Target, protein GrpE from Pseudomonadota: MTTEEHENQGSEQEPEELLEQESTAENEEGAIELDAAALNEALQQAKDQTLRTQAEMQNLRRRVDRDVENAHKFALEKFVGELLPVVDNLERALTAIASDDENLSAAQEGIELTLKSFLGVLEGHKVKQVEPTGEHFNPDFHQAISMVPNPDVAANTVMEVFQKGYTLNDRLVRPAMVVVSKGAE

Starting design, a 71-residue minibinder: SVREDLEAAAKNNMKAIRDLEEALDRPREALRKIGPSPYREEMEEFIEELEEVLEEMEKNQETLEKLIRAL

Computed backbone of the complex, before any changes:
Amino acid sequence: MTTEEHENQGSEQEPEELLEQESTAENEEGAIELDAAALNEALQQAKDQTLRTQAEMQNLRRRVDRDVENAHKFALEKFVGELLPVVDNLERALTAIASDDENLSAAQEGIELTLKSFLGVLEGHKVKQVEPTGEHFNPDFHQAISMVPNPDVAANTVMEVFQKGYTLNDRLVRPAMVVVSKGAE
Amino acid sequence: SVREDLEAAAKNNMKAIRDLEEALDRPREALRKIGPSPYREEMEEFIEELEEVLEEMEKNQETLEKLIRAL
Repeated sequence: MTTEEHENQGSEQEPEELLEQESTAENEEGAIELDAAALNEALQQAKDQTLRTQAEMQNLRRRVDRDVENAHKFALEKFVGELLPVVDNLERALTAIASDDENLSAAQEGIELTLKSFLGVLEGHKVKQVEPTGEHFNPDFHQAISMVPNPDVAANTVMEVFQKGYTLNDRLVRPAMVVVSKGAE
Repeated sequence: SVREDLEAAAKNNMKAIRDLEEALDRPREALRKIGPSPYREEMEEFIEELEEVLEEMEKNQETLEKLIRAL
């Protein structure tokens, strides 16, 4: 039984080989078929490289954005931390100065204006004071330095702020140091 | 005393000025390496804002020193 296969010997090849066979003029024109296949492969490689380059550029962009943001945060956090002692010193000076001495009223006004300038700089960079006098004690933003019985103030209420706290972009930089009432004990 | 508190404020402000100027060295160096891009402009604006803060801190230093002399 022989040769039913002879009738099935069409030049059937896989789609890629069919393209090669369609361009089978062979002398230098094997180079033409090869050039078409090489050109299609080069096009596919260029497409793949473009996609890869685009992904690499997106990754680079994300990294640069993160580096810029981190540099901003670092400088801003250092700046805030260095100014808080200055504000604390000025607030202490105002507490110590007698406001009912007219000879000192110009000095008091000068200190107040200077304090406002520093607070204005801080507020311009989203720094907020935490001064919770009379508020409920909140351990997320306050640190109790002592708890004192006081029948005039409800339990867990801030009686006094020893040192003001600060936030930056709603994140705690320094807690308010407070005295908390125990109530009537 | 008021004088001692103002002297402490002036000392701490000078330290803050010096430390902020040092902290600006890294962003300034990065700016020199970045070619034209949106990130360059963003960094330039940030540096300029902090440099303006430095100027205000220096002005406040002069005011603090004048207040101390007046006491």

The site is mostly helical and spans the target's R61 to H125. Hydrophobic residues such as F79, V86, I111 and F118 lie among polar ones such as H72, E82, N89 and S117, and two binder helices rest against them. All structures and outcomes here are model predictions, so experiments might show something different. Substitutions are always in the binder, and the residues they touch are the target's. Each mutant is made from, and compared with, the running best.

Problem. M43, in helix 2, packs against V68. Could M43Q cost the binder some of its grip?

Solution. No, the predicted grip tightens. Q43 still meets V68 and adds a hydrogen bond to H72, which methionine cannot readily supply and which probably explains the gain. This mutant becomes the running best.

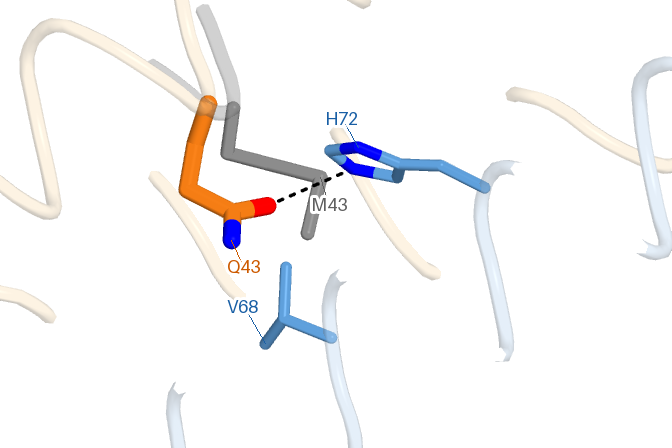
M43Q beside the target's V68 and H72, with the old side chain gray, the new one orange and target residues blue. Here and below, any dashes link polar atoms that lie close in one sampled model; the discussion ignores those that don't recur across predictions.

Problem. In helix 1, A9 packs against N89 and L90, and K15 forms a salt bridge with E82. Is the A9S/K15R mutant better, worse or a tie?

Solution. Much worse, by prediction. S9 keeps L90 and hydrogen-bonds to the V86 backbone, but R15 finds no steady partner. The binder's A8, L20 and E49 also lose contacts. Either substitution could be responsible.

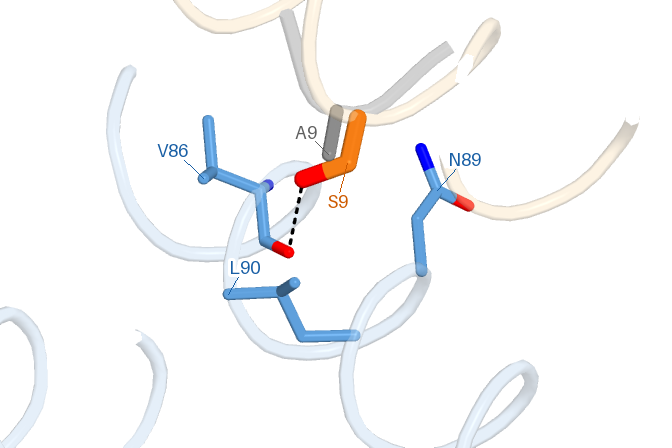
A9S with the target's V86, N89 and L90.

Problem. In helix 2, F46 rests on H72, and L64 on T114 and F118. Do F46V and L64R together weaken or strengthen the grip?

Solution. They greatly weaken the predicted grip, and the binder can no longer be placed reliably. Losing an aromatic ring or bringing charge into a hydrophobic patch could each do this.

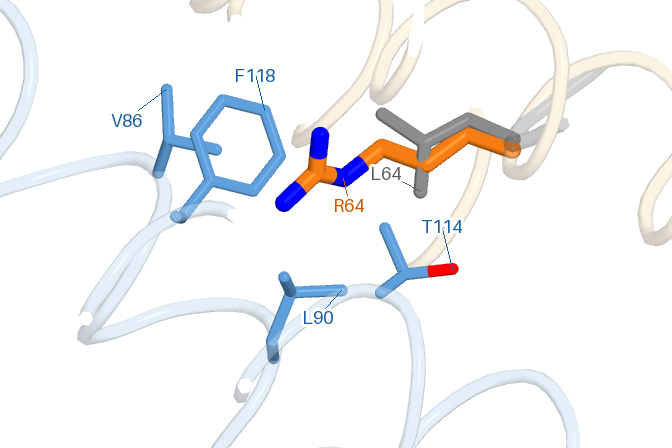
L64R overlaid on the running best's pose, with the target's V86, L90, T114 and F118.

Problem. N12, in helix 1, grazes P85, V86 and N89. Y39, in helix 2, packs against and hydrogen-bonds to R61 and D65. What do N12A and Y39E do to binding?

Solution. Predicted binding weakens sharply. A12 only brushes P85 and V86, E39 scarcely reaches R61, and the binder's A8 loses its backbone bond to N89. The lost tyrosine contacts are a plausible cause, though the pairing leaves this unproven.

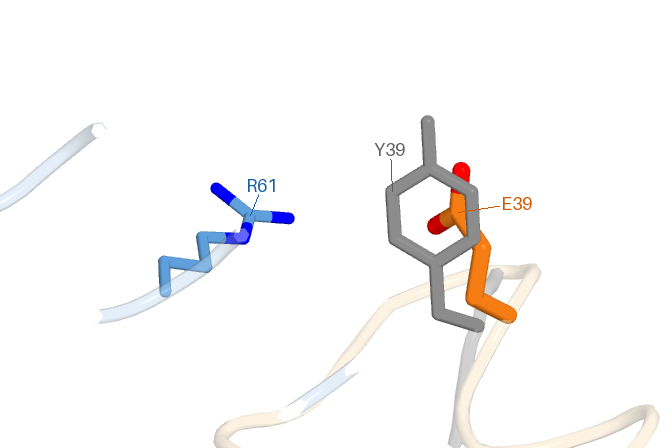
Y39E with the target's R61.

Problem. D19, in helix 1, sits against the like-charged E82. L67, in helix 2, packs on G110 and I111. Do D19N and L67I make the association less stable?

Solution. No, the modelled association becomes more stable. N19 hydrogen-bonds to E82, and I67 adds A107 to its contacts. The binder's L6 gains A93, while its K15 loses the salt bridge to E82. Relieved repulsion and fuller packing may both help. The running best takes both substitutions.

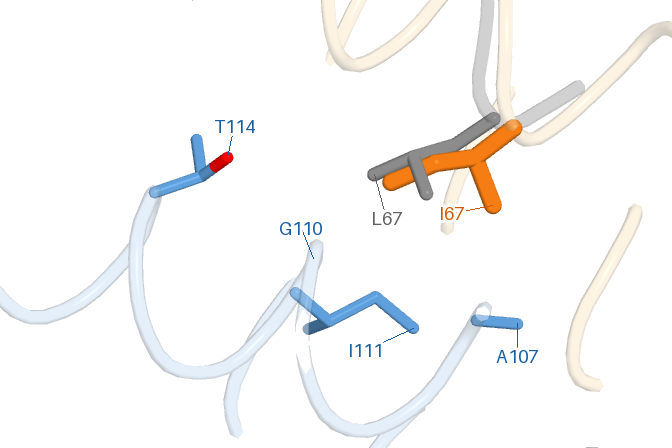
L67I with the target's A107, G110, I111 and T114.

Problem. N12 now packs on P85 and hydrogen-bonds to N89. Could N12Y loosen the binder's hold?

Solution. No, the predicted hold stays about the same. Y12 lies against P85 and V86, perhaps making up in packing for the missing bond. As with every tie, the running best is unchanged.

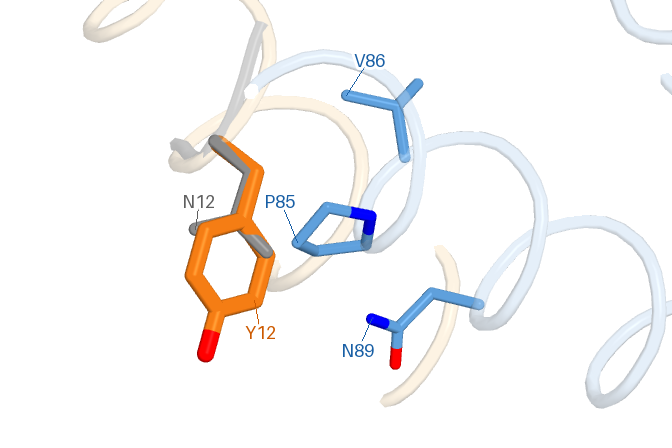
N12Y with the target's P85, V86 and N89.

Problem. V2, at the start of helix 1, touches A96 and I97. Does V2A come out better, worse or tied?

Solution. The prediction is a tie. A2 keeps only I97, suggesting that the contact with A96 contributes little.

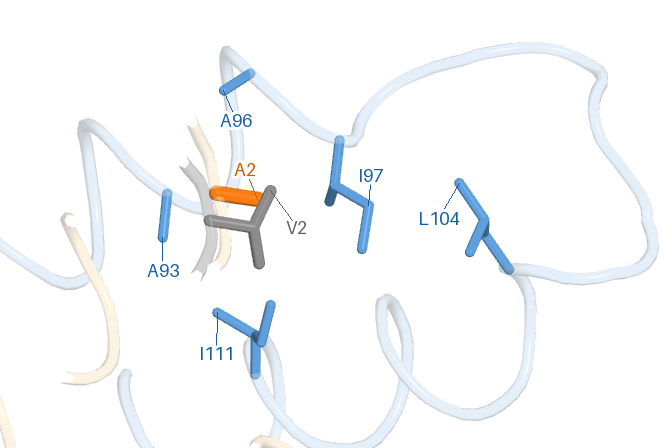
V2A with the target's A93, A96, I97, L104 and I111.

Problem. A16, in helix 1, lightly touches E82, and F46 rests on H72. Do A16Y and F46Q weaken or strengthen the grip?

Solution. The computed grip weakens greatly, and no dependable binding arrangement emerges. Tyrosine may crowd position 16. Both mutants lacking F46 fare badly, which points to its ring, but each carries a second substitution.

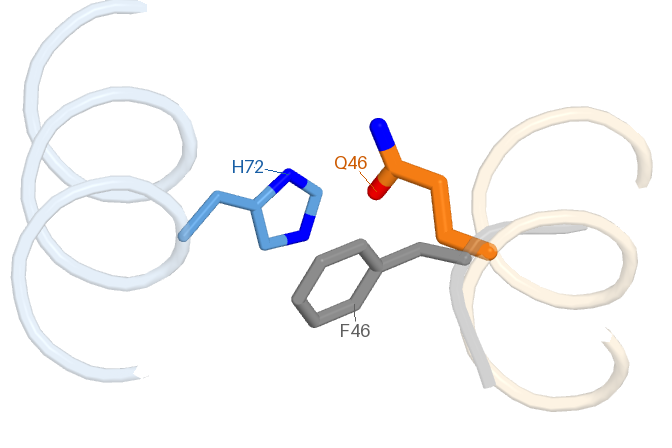
F46Q overlaid on the running best's pose, with the target's H72.

Problem. D5, in helix 1, packs on R92 and A93 and forms a salt bridge with R92. What does D5R do to binding?

Solution. Nothing notable; predicted binding holds steady. R5 keeps the packing and hydrogen-bonds to N89, despite bringing positive charge close to R92. The salt bridge seems dispensable.

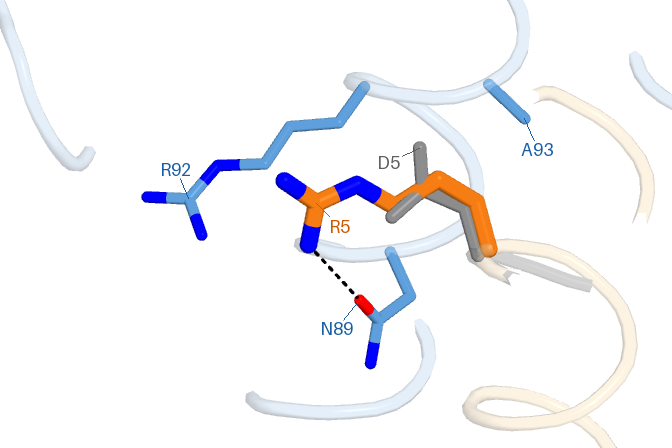
D5R with the target's N89, R92 and A93.

Problem. Starting again from D5 and its bridge to R92, does D5E make the association less stable?

Solution. No, modelled stability is about the same. E5 preserves the bridge and the packing and adds a hydrogen bond to N89, which apparently counts for little.

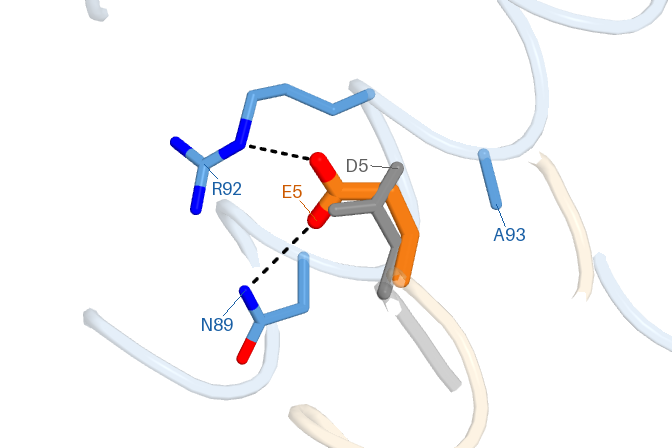
D5E with the target's N89, R92 and A93.

Problem. A8, in helix 1, skims N89, while V53, in helix 2, packs on F79 and V121. Could A8M and V53I cost the binder some grip?

Solution. No, the expected grip is much as before. M8 packs on N89, I53 extends to H125, and the binder's Y39 gains V64. These added contacts do not explain the tie.

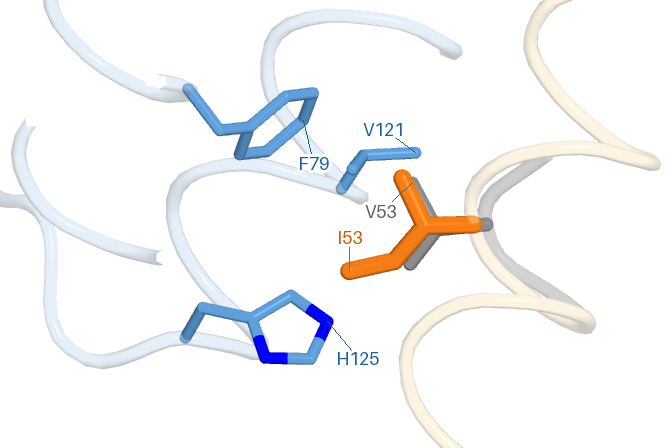
V53I with the target's F79, V121 and H125.

Problem. N12 touches P85 and hydrogen-bonds to N89. Should N12D be tagged better, worse or a tie?

Solution. Far worse, as predicted by the model. D12 keeps the bond but loses P85, and the binder's A9 loses its packing on N89. Aspartate is nearly the same shape as asparagine, so its charge is the likely problem, perhaps because the target's acidic E82 lies one turn from P85.

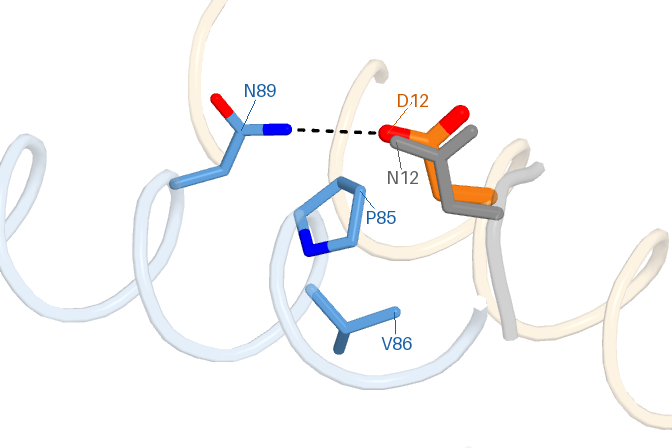
N12D with the target's P85, V86 and N89.

Problem. D5 pairs with R92, and N12 bonds to N89. Do D5A and N12A together weaken or strengthen the grip?

Solution. Neither; the predicted grip is essentially unchanged. A5 packs on R92 and A93, and A12 on P85 and V86, so neither polar interaction appears essential. This also casts suspicion on Y39E in the earlier N12A/Y39E mutant, although the running best has changed since then.

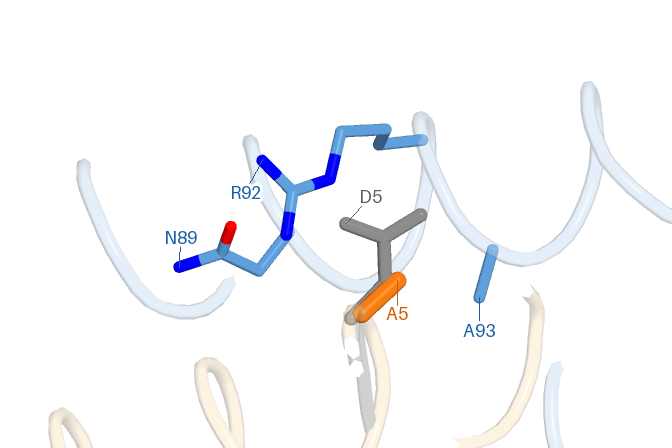
D5A with the target's N89, R92 and A93.

Problem. Q43 hydrogen-bonds to H72. What does Q43V do to binding?

Solution. It weakens predicted binding. V43 packs on V68 but makes no bond to H72, and the binder's E49 loses its bond to H125. Glutamine outperforms both methionine and valine here, supporting the idea that the H72 bond matters.

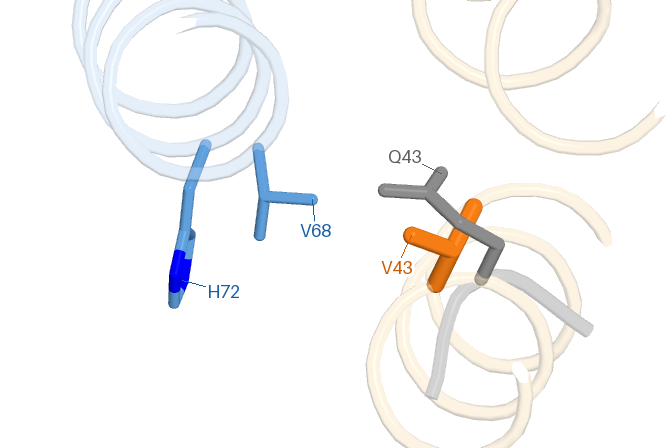
Q43V with the target's V68 and H72.

Problem. A23, in helix 1, has no steady partner, and V53 packs on F79 and V121. Do A23M and V53S make the association less stable?

Solution. No, the computed association grows more stable. M23 reaches A75, while S53 keeps F79 and hydrogen-bonds to H125, which the binder's E49 releases. The binder's F46 gains A75 and its L50 gains F79. Closer packing and the new bond may both contribute. Both substitutions enter the running best.

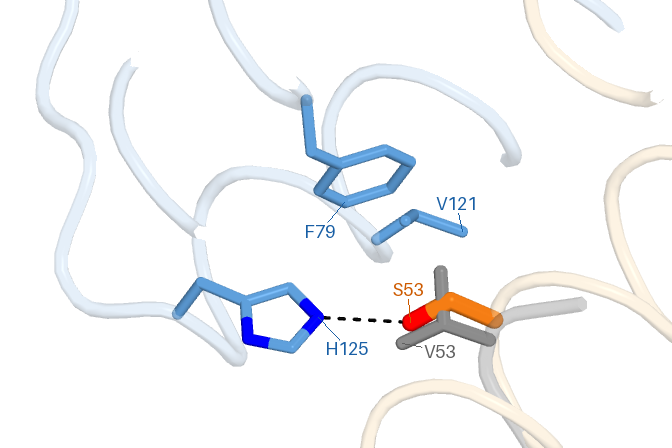
V53S with the target's F79, V121 and H125.

Problem. V2 touches A96 and I97. E56, in helix 2, hydrogen-bonds to S117 and packs on V121. Could V2M and E56Y cost the binder some grip?

Solution. Yes, the predicted grip loosens greatly. The binder sits differently, with M2 on L104 and Y56 on T114. The larger side chains may not fit the previous arrangement, but their effects cannot be separated.

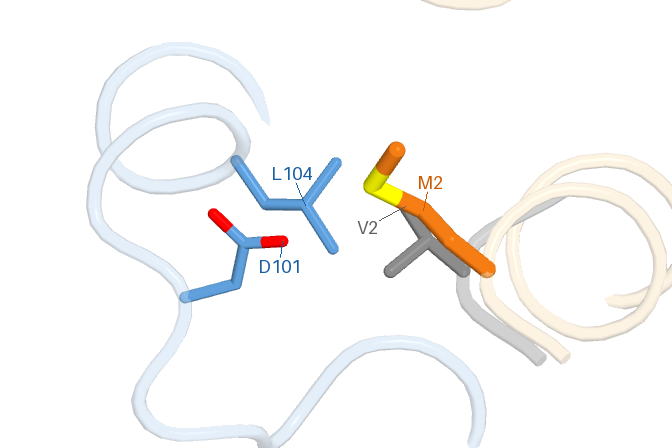
V2M with the target's D101 and L104.

Problem. A8 grazes N89, and E56 meets S117 and V121. Is the A8V/E56D mutant better, worse or a tie?

Solution. A predicted tie. V8 packs on A96 and D56 on T114, while the binder's A9 and N12 lose their bonds to N89. The new packing may offset the losses, and the bond from E56 to S117 seems not to be required.

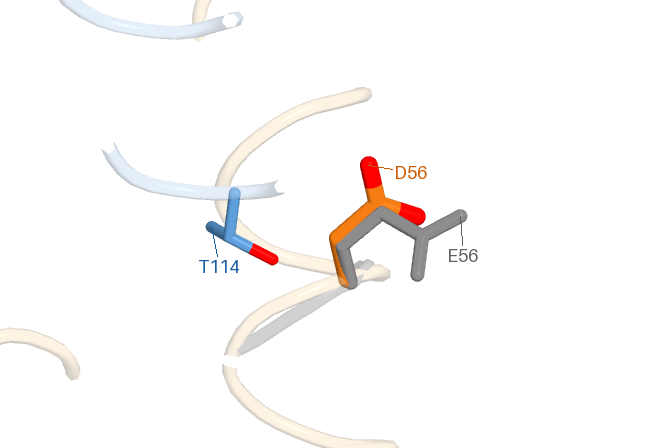
E56D with the target's T114.

The best design overall carries D19N, A23M, M43Q, V53S and L67I. It is predicted to bind far better than the starting design, with a confidently modelled interface.

Final design: SVREDLEAAAKNNMKAIRNLEEMLDRPREALRKIGPSPYREEQEEFIEELEESLEEMEKNQETLEKIIRAL

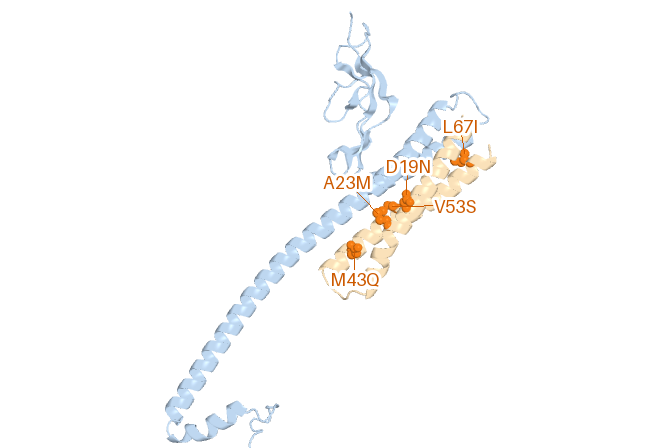
The final complex, with the target pale blue, the binder pale orange and side chains that differ from the start as orange spheres.

Against this target, the predictions favor hydrophobic packing combined with neutral hydrogen-bonding side chains. In the final model, the binder's L20, L50 and M57 gather on the target's F79, M23 and F46 cover A75, and L6 and I67 meet I111. The binder's N13 and N60 lie against F118, though neither is tested by substitution.

The best-supported preference is glutamine at binder position 43, facing the target's H72. Asparagine at 19, facing E82, is favored together with isoleucine at 67. Serine at 53, facing H125, is favored together with methionine at 23. Position 5 tolerates either charge or alanine, position 2 tolerates alanine, and position 12 accepts neutral side chains of very different sizes.

The predictions argue most clearly against aspartate at 12, and also against valine at 43. On the weaker evidence of paired substitutions, they favor keeping the aromatic rings at 39 and 46, a hydrophobic residue at 64, alanine at 9 and lysine at 15, and avoiding added bulk at 2, 16 and 56.